User: Which surface of the target, a probable [Fe-S]-dependent transcriptional repressor, does this antibody Fv cover?

Target: MASLLQVRDALAICGSAQAQQLSRQLNAPLPLVQAMLDRLIALGKAECRVMDDGGCLSGACKHCPEGKACTTRVYRLKA

Starting antibody: VH: QVQLQQSGPELVRPGASVKMSCKASGYTFTKHFLHWVKQRPGQALEWIGMIFPQYRYTTLNQKFRGKATLNVDKSSNTAYMQLSSLTSEDSAVYYCARLEPPRSYWGQGTTLTVSS VL: DIQMTQSPASLSASVGETVTITCRASENIGNVLTWYQQKQGKSPQLLVYNAYNLAEGVPSRFSGSGSGTQFSLKINSLQPEDFGGYFCQHEDEDTITFGGGTKLEVK

Backbone model:
Amino acid sequence: MASLLQVRDALAICGSAQAQQLSRQLNAPLPLVQAMLDRLIALGKAECRVMDDGGCLSGACKHCPEGKACTTRVYRLKA
Amino acid sequence: QVQLQQSGPELVRPGASVKMSCKASGYTFTKHFLHWVKQRPGQALEWIGMIFPQYRYTTLNQKFRGKATLNVDKSSNTAYMQLSSLTSEDSAVYYCARLEPPRSYWGQGTTLTVSS
Amino acid sequence: DIQMTQSPASLSASVGETVTITCRASENIGNVLTWYQQKQGKSPQLLVYNAYNLAEGVPSRFSGSGSGTQFSLKINSLQPEDFGGYFCQHEDEDTITFGGGTKLEVK
Repeated sequence: MASLLQVRDALAICGSAQAQQLSRQLNAPLPLVQAMLDRLIALGKAECRVMDDGGCLSGACKHCPEGKACTTRVYRLKA
Repeated sequence: QVQLQQSGPELVRPGASVKMSCKASGYTFTKHFLHWVKQRPGQALEWIGMIFPQYRYTTLNQKFRGKATLNVDKSSNTAYMQLSSLTSEDSAVYYCARLEPPRSYWGQGTTLTVSS
Repeated sequence: DIQMTQSPASLSASVGETVTITCRASENIGNVLTWYQQKQGKSPQLLVYNAYNLAEGVPSRFSGSGSGTQFSLKINSLQPEDFGGYFCQHEDEDTITFGGGTKLEVK
């Protein structure tokens, strides 16, 4: 089963990764990998970049209707 | 509001085992690591380990391998720690905690007294 | 293993004074340093994380500083409720290590 150290090392090797990618690489359950990534972020060792899927409408006041979880989160180690 | 309610004080003899509990409420128990911490009177905190309840994934401090066993009952939102082969060195207050900055949540502690 | 050395072990001060407690790591830990307060007979409470970020609900008279191997917790204008124990903590990927603690006592 994957460890927090193995998640960190996988990010170091990949440069950046999605949680699902790490789950497959480490052969570990996605919810566990997600919790480990959240701990690395809380410890200030990793960061998350959120990529919008482009579902927001044009115009200054328009937003995604749901603010929905159609975003992609990419993790990497902090310098 | 997150609460961690620990079991009451224990008085045991050397060589016995003890099992203490930590009942969680106010959050999704299975989705957060829960930590256990030892504190002997007048001494520093000492990390025992942590468990991720959904999969019972545990990480123990190497000093506590063979001494402490962590488990959970997911249906009752309760974490357990068993300490085996008790000695006077095991007399301490034991805390369960969620350690997730910018917040931490701690149980009130369980006092264990090992008396010969 | 990373070791955390706190100083002083005990400190006496009066209400209204400003005090500083230090924590030294045996190797470079960046800013991965946490401070807790523990009053006599009570559970610890988070004060500062990542060396300088105040935890939720912590008064602004508390501040953390430092990076690398040397860290400080500063308490401006002590209040009666500030007396008690203070611990630093470092976490790496698989181990949490606490400092030896500092007892802050009323003079």

Reply: A mostly helical face, with nonpolar patches around target L4, L5, L32, A35 and M36, and positive charges at R8, R39 and K45. Every structure and binding effect here is a computer prediction, not a measurement. Numbering runs sequentially along each chain, without an antibody scheme, and the starting antibody is our first reference.

User: Estimate whether heavy-chain F33W/light-chain E91L improves, impairs or maintains binding.

Reply: It likely impairs it. Heavy-chain F33 rests on target A35, M36 and R39, while light-chain E91 forms a salt bridge with R39 and touches L43. The mutant has no reliable pose. Added bulk or lost charge could be responsible.

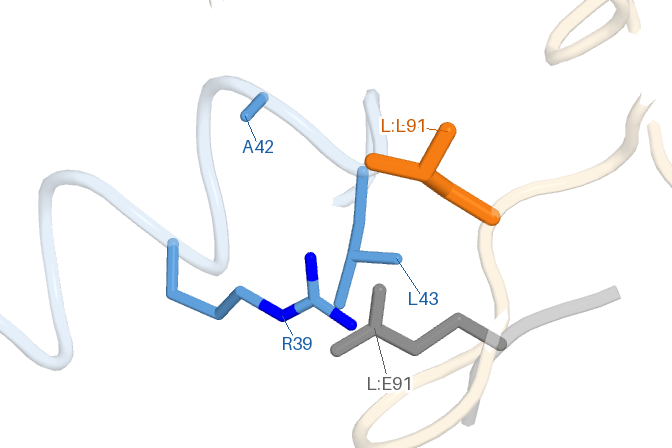
Light-chain E91L near target R39, A42 and L43, with the old side chain gray, the new one orange and target residues blue. Dashes in these pictures mark polar contacts in a single prediction; a bond that most other predictions lack is treated as absent in the text.

User: Does heavy-chain Y57H/light-chain D94R retain, exceed or fall short of the reference's binding?

Reply: It is predicted to exceed it and becomes the reference. Heavy-chain H57 keeps tyrosine's contacts with target M1, L32 and M36, adding a hydrogen bond to the A2 backbone. Light-chain R94 grazes target L5, where aspartate had no steady contact. Either may help, though heavy-chain F33 loses target R39 and light-chain V32 loses K45.

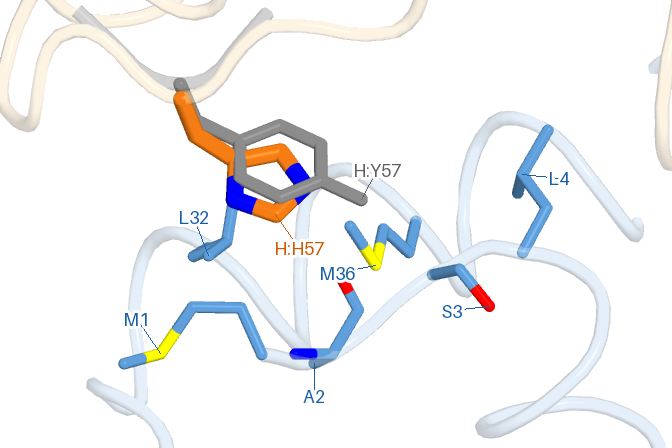
Heavy-chain Y57H near target M1, A2, L32 and M36.

User: I can only afford mutants that improve binding. Does light-chain E91I qualify?

Reply: It doesn't; predicted binding drops sharply, and no dependable pose emerges. Isoleucine could suit target L43 but cannot pair with R39, suggesting that the salt bridge matters.

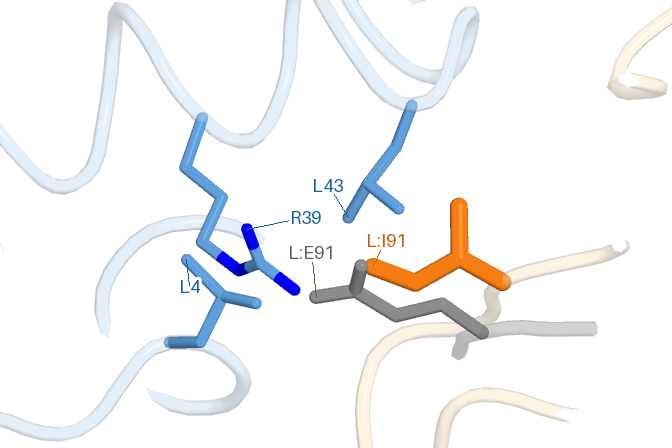
Light-chain E91I near target L4, R39 and L43.

User: How does light-chain E91K bind compared with the reference?

Reply: Far more weakly in the model, with no settled pose. Lysine puts a positive charge where glutamate paired with target R39, plausibly turning attraction into repulsion.

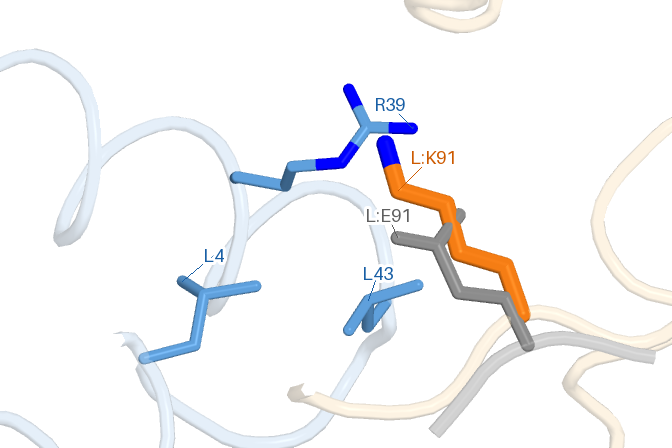
Light-chain E91K overlaid on the reference pose, near target L4, R39 and L43.

User: Say whether heavy-chain H35K raises binding.

Reply: It doesn't; it lowers predicted binding. Histidine hydrogen-bonds to target R39, whereas lysine brings a like charge close to that arginine, probably repelling it.

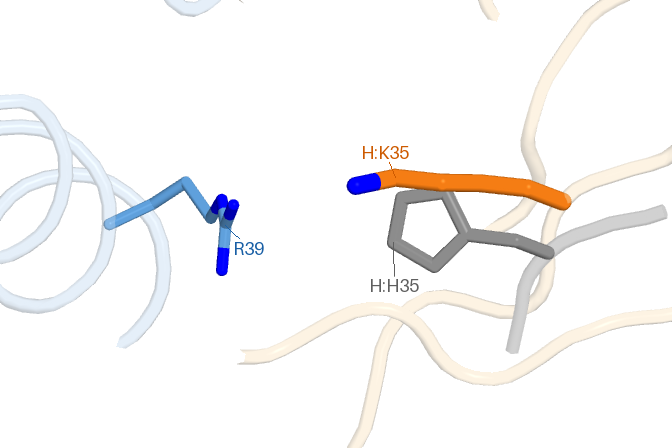
Heavy-chain H35K beside target R39.

User: What would you estimate for heavy-chain F52E/L99E?

Reply: It likely impairs binding severely. Heavy-chain F52 covers target P31, L32 and A35, and the heavy-chain L99 backbone hydrogen-bonds to R39. The mutant cannot be placed reliably. Glutamate seems ill-suited to that nonpolar patch, but either mutation could be to blame.

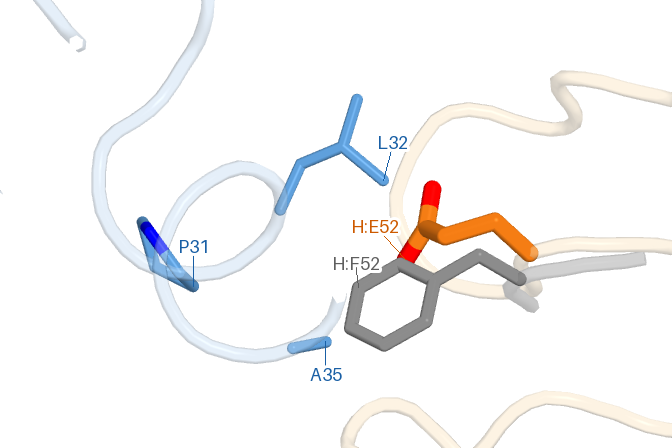
Heavy-chain F52E overlaid on the reference pose, near target P31, L32 and A35.

User: How does heavy-chain Y55N measure up?

Reply: It exceeds the reference in predicted binding and replaces it. Tyrosine touches target P29, P31 and L32; asparagine reaches only P29. Heavy-chain F33 gains target L32 and R39, while heavy-chain H35 loses its hydrogen bond. These exchanges don't clearly explain the gain.

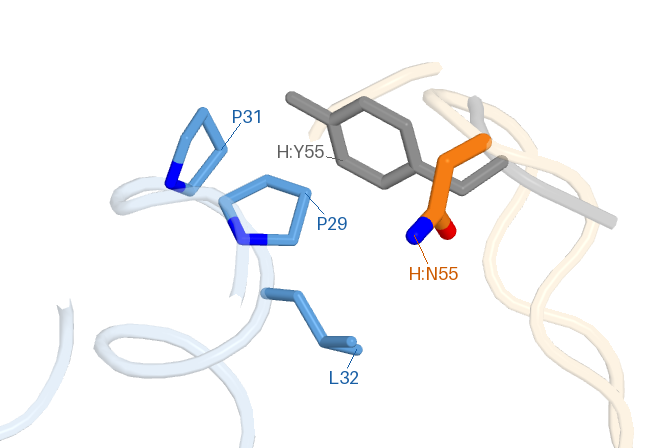
Heavy-chain Y55N near target P29, P31 and L32.

User: Does light-chain E91I/D92N qualify as an improvement?

Reply: It doesn't; expected binding falls steeply, without a reliable pose. Light-chain D92 only brushes target L4 and L43, so losing the R39 salt bridge is the likelier cause, given light-chain E91I's result alone.

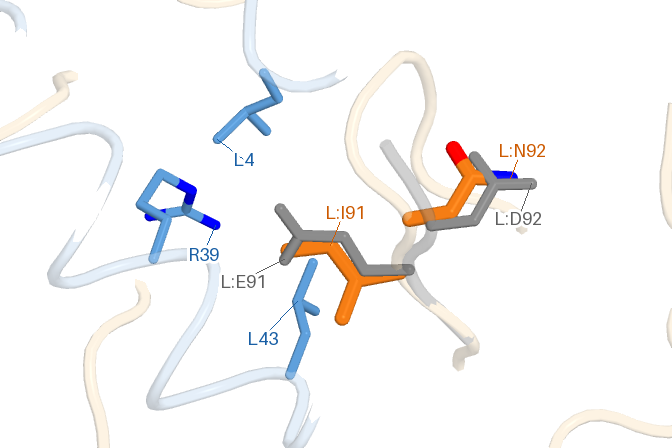
Light-chain E91I/D92N overlaid on the reference pose, near target L4, R39 and L43.

User: Describe how heavy-chain N55F/P102S binds.

Reply: More tightly than the reference, by prediction, so it takes over. Phenylalanine extends contact from target P29 to P31 and L32, a natural fit for a nonpolar ring. Neither residue at heavy-chain 102 makes steady contact. Heavy-chain H35 regains target R39, heavy-chain M50 gains L4 and heavy-chain P101 gains A42, while heavy-chain F33 loses L32 and heavy-chain F52 loses P31. The credit cannot be divided.

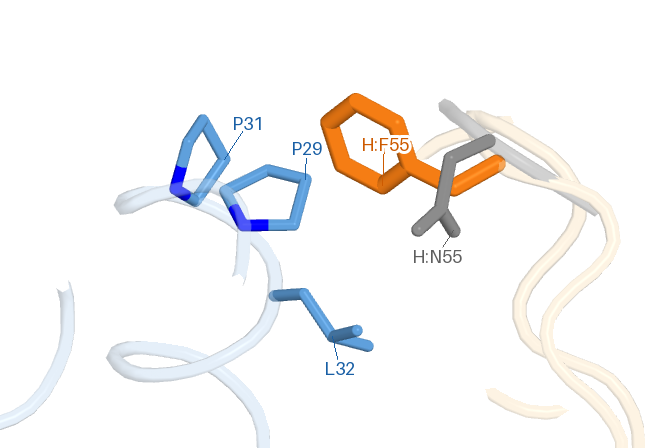
Heavy-chain N55F near target P29, P31 and L32.

User: Does heavy-chain R56S/P101T raise binding?

Reply: It is predicted to, and becomes the reference. Heavy-chain position 56 has no steady contact before or after, threonine only skims target A42 where proline rested against it, and heavy-chain H57 loses target M36. The contacts leave this gain unexplained.

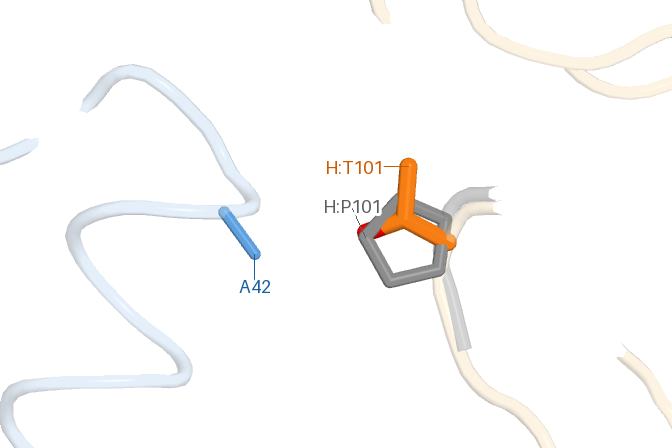
Heavy-chain P101T beside target A42.

User: Estimate the effect of heavy-chain F33Y/light-chain D92P.

Reply: It likely impairs binding greatly, leaving no trustworthy pose. A hydroxyl may crowd the site against target A35, M36 and R39. Alternatively, proline may distort the light-chain loop where aspartate grazed target L4, L43 and K45.

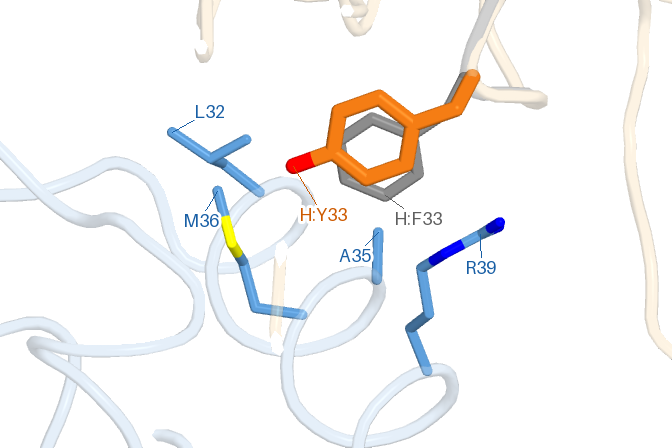
Heavy-chain F33Y overlaid on the reference pose, near target L32, A35, M36 and R39.

User: Does heavy-chain H35F/L99P retain the reference's binding?

Reply: It falls far short in the prediction. Both hydrogen bonds to target R39 disappear: phenylalanine makes no steady contact, and proline merely leans on the arginine. Heavy-chain H57 regains target M36 and light-chain R94 loses L5. Nonpolar contact seems a poor substitute for R39's polar partners.

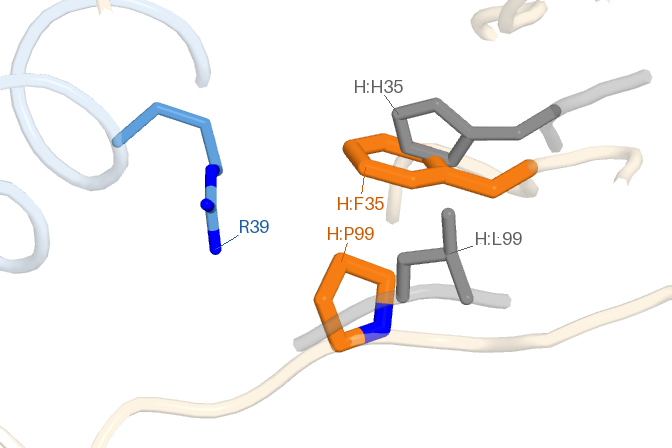
Heavy-chain H35F/L99P around target R39.

User: Is heavy-chain F52P/L99M worth the budget?

Reply: No; modelled binding goes far down, and the pose changes. Heavy-chain position 52 leaves target L32 and A35 for M51 and V74, while methionine at heavy-chain 99 loses the R39 backbone bond and has no steady contact. Either mutation may dislodge the antibody.

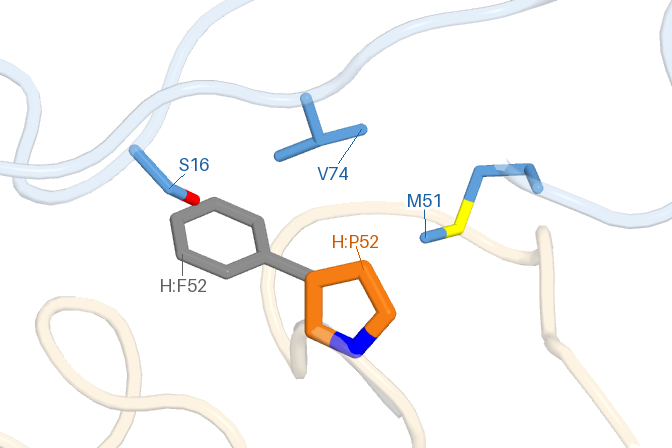
Heavy-chain F52P near target S16, M51 and V74, with the reference overlaid on the new pose.

User: How does heavy-chain M50F/light-chain R94M compare?

Reply: It is expected to bind more weakly. The two positions still touch target L4 and L5, respectively. Heavy-chain H57 gains contact with target A2, and heavy-chain F33 loses R39, which may contribute, though the cause is unclear.

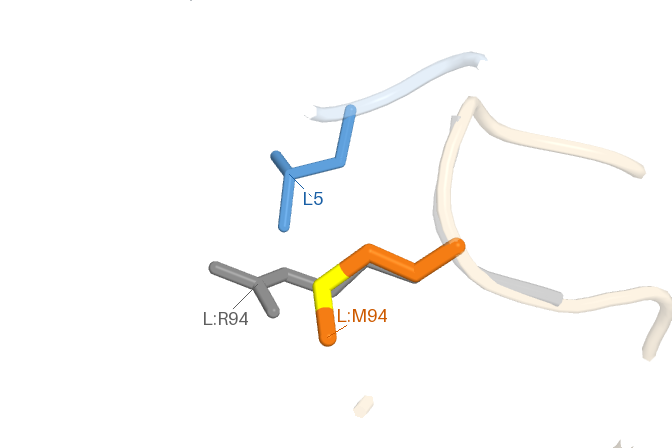
Light-chain R94M beside target L5.

User: Say whether heavy-chain F52E/T101E raises binding.

Reply: It doesn't; predicted binding is much lower, in a different pose. Heavy-chain position 52 trades target L32 and A35 for S16, and heavy-chain 101 trades a light touch on A42 for a salt bridge with K78. That bridge apparently cannot make up for the original site.

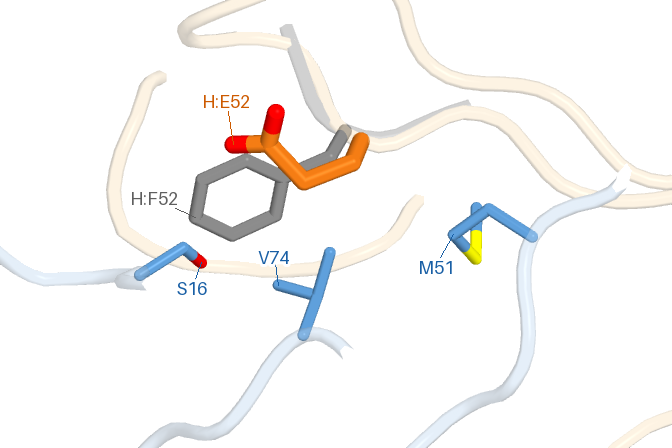
Heavy-chain F52E near target S16, M51 and V74, with the reference overlaid on the new pose.

User: What is your estimate for heavy-chain L99T/light-chain E93G?

Reply: It likely impairs binding badly, with no reliable pose. Light-chain E93 lies against target L4, L5 and R8 and forms salt bridges with R8 and K45; glycine has no side chain for either job. Threonine might also disturb the backbone bond to target R39.

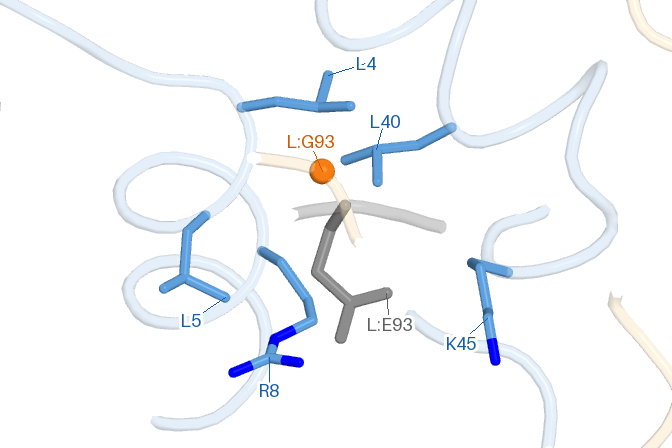
Light-chain E93G near target L4, L5, R8 and K45.

User: Where does heavy-chain F52W/light-chain E93I stand against the reference?

Reply: It is predicted to fall far short, and its pose is uncertain. Isoleucine cannot pair with target R8 or K45, and tryptophan may be too large against L32 and A35. Neither effect is isolated.

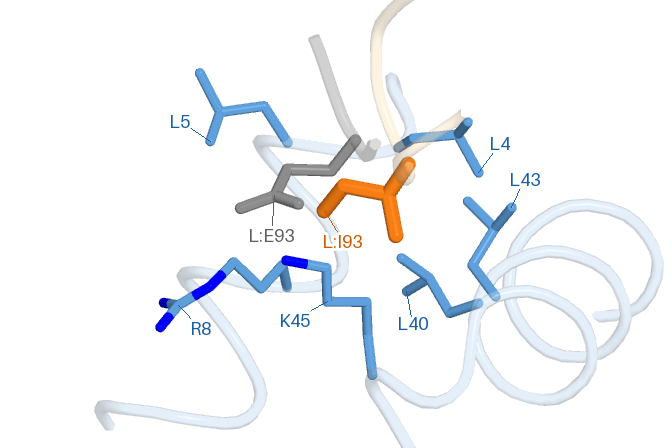
Light-chain E93I overlaid on the reference pose, near target L4, L5, R8 and K45.

User: Which design is best overall, and what does this target want?

Reply: Heavy-chain Y55F/R56S/Y57H/P101T/P102S with light-chain D94R has a confidently modelled interface and far better predicted binding than the start.

Final antibody: VH: QVQLQQSGPELVRPGASVKMSCKASGYTFTKHFLHWVKQRPGQALEWIGMIFPQFSHTTLNQKFRGKATLNVDKSSNTAYMQLSSLTSEDSAVYYCARLETSRSYWGQGTTLTVSS VL: DIQMTQSPASLSASVGETVTITCRASENIGNVLTWYQQKQGKSPQLLVYNAYNLAEGVPSRFSGSGSGTQFSLKINSLQPEDFGGYFCQHEDERTITFGGGTKLEVK

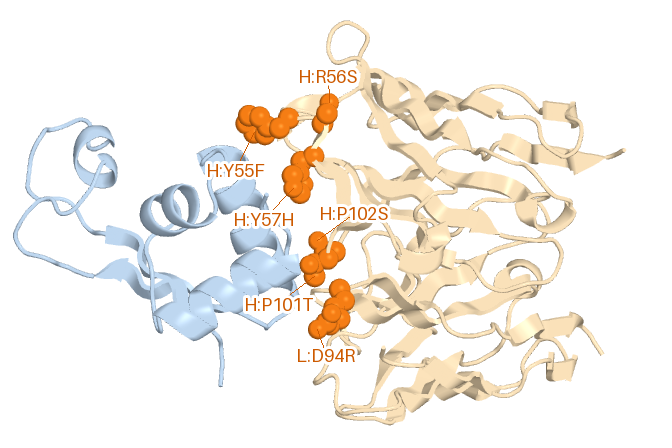
The final complex, with the target pale blue, the antibody pale orange and side chains that differ from the start as orange spheres.

The predictions favor polar partners for target R39: an acid at light-chain E91, and hydrogen bonds from heavy-chain H35 and the heavy-chain L99 backbone. They also favor keeping light-chain E93 acidic for target R8 and K45. Phenylalanines at heavy-chain 33 and 52 cover the patch around target L32, A35 and M36, and histidine at heavy-chain 57 reaches the A2 backbone. Heavy-chain 55 is more forgiving, with both asparagine and phenylalanine appearing in improved mutants.

They disfavor lysine beside target R39 and removing either light-chain glutamate. Replacing heavy-chain F33, F52 or L99 also looks risky, although that evidence comes entirely from paired mutations.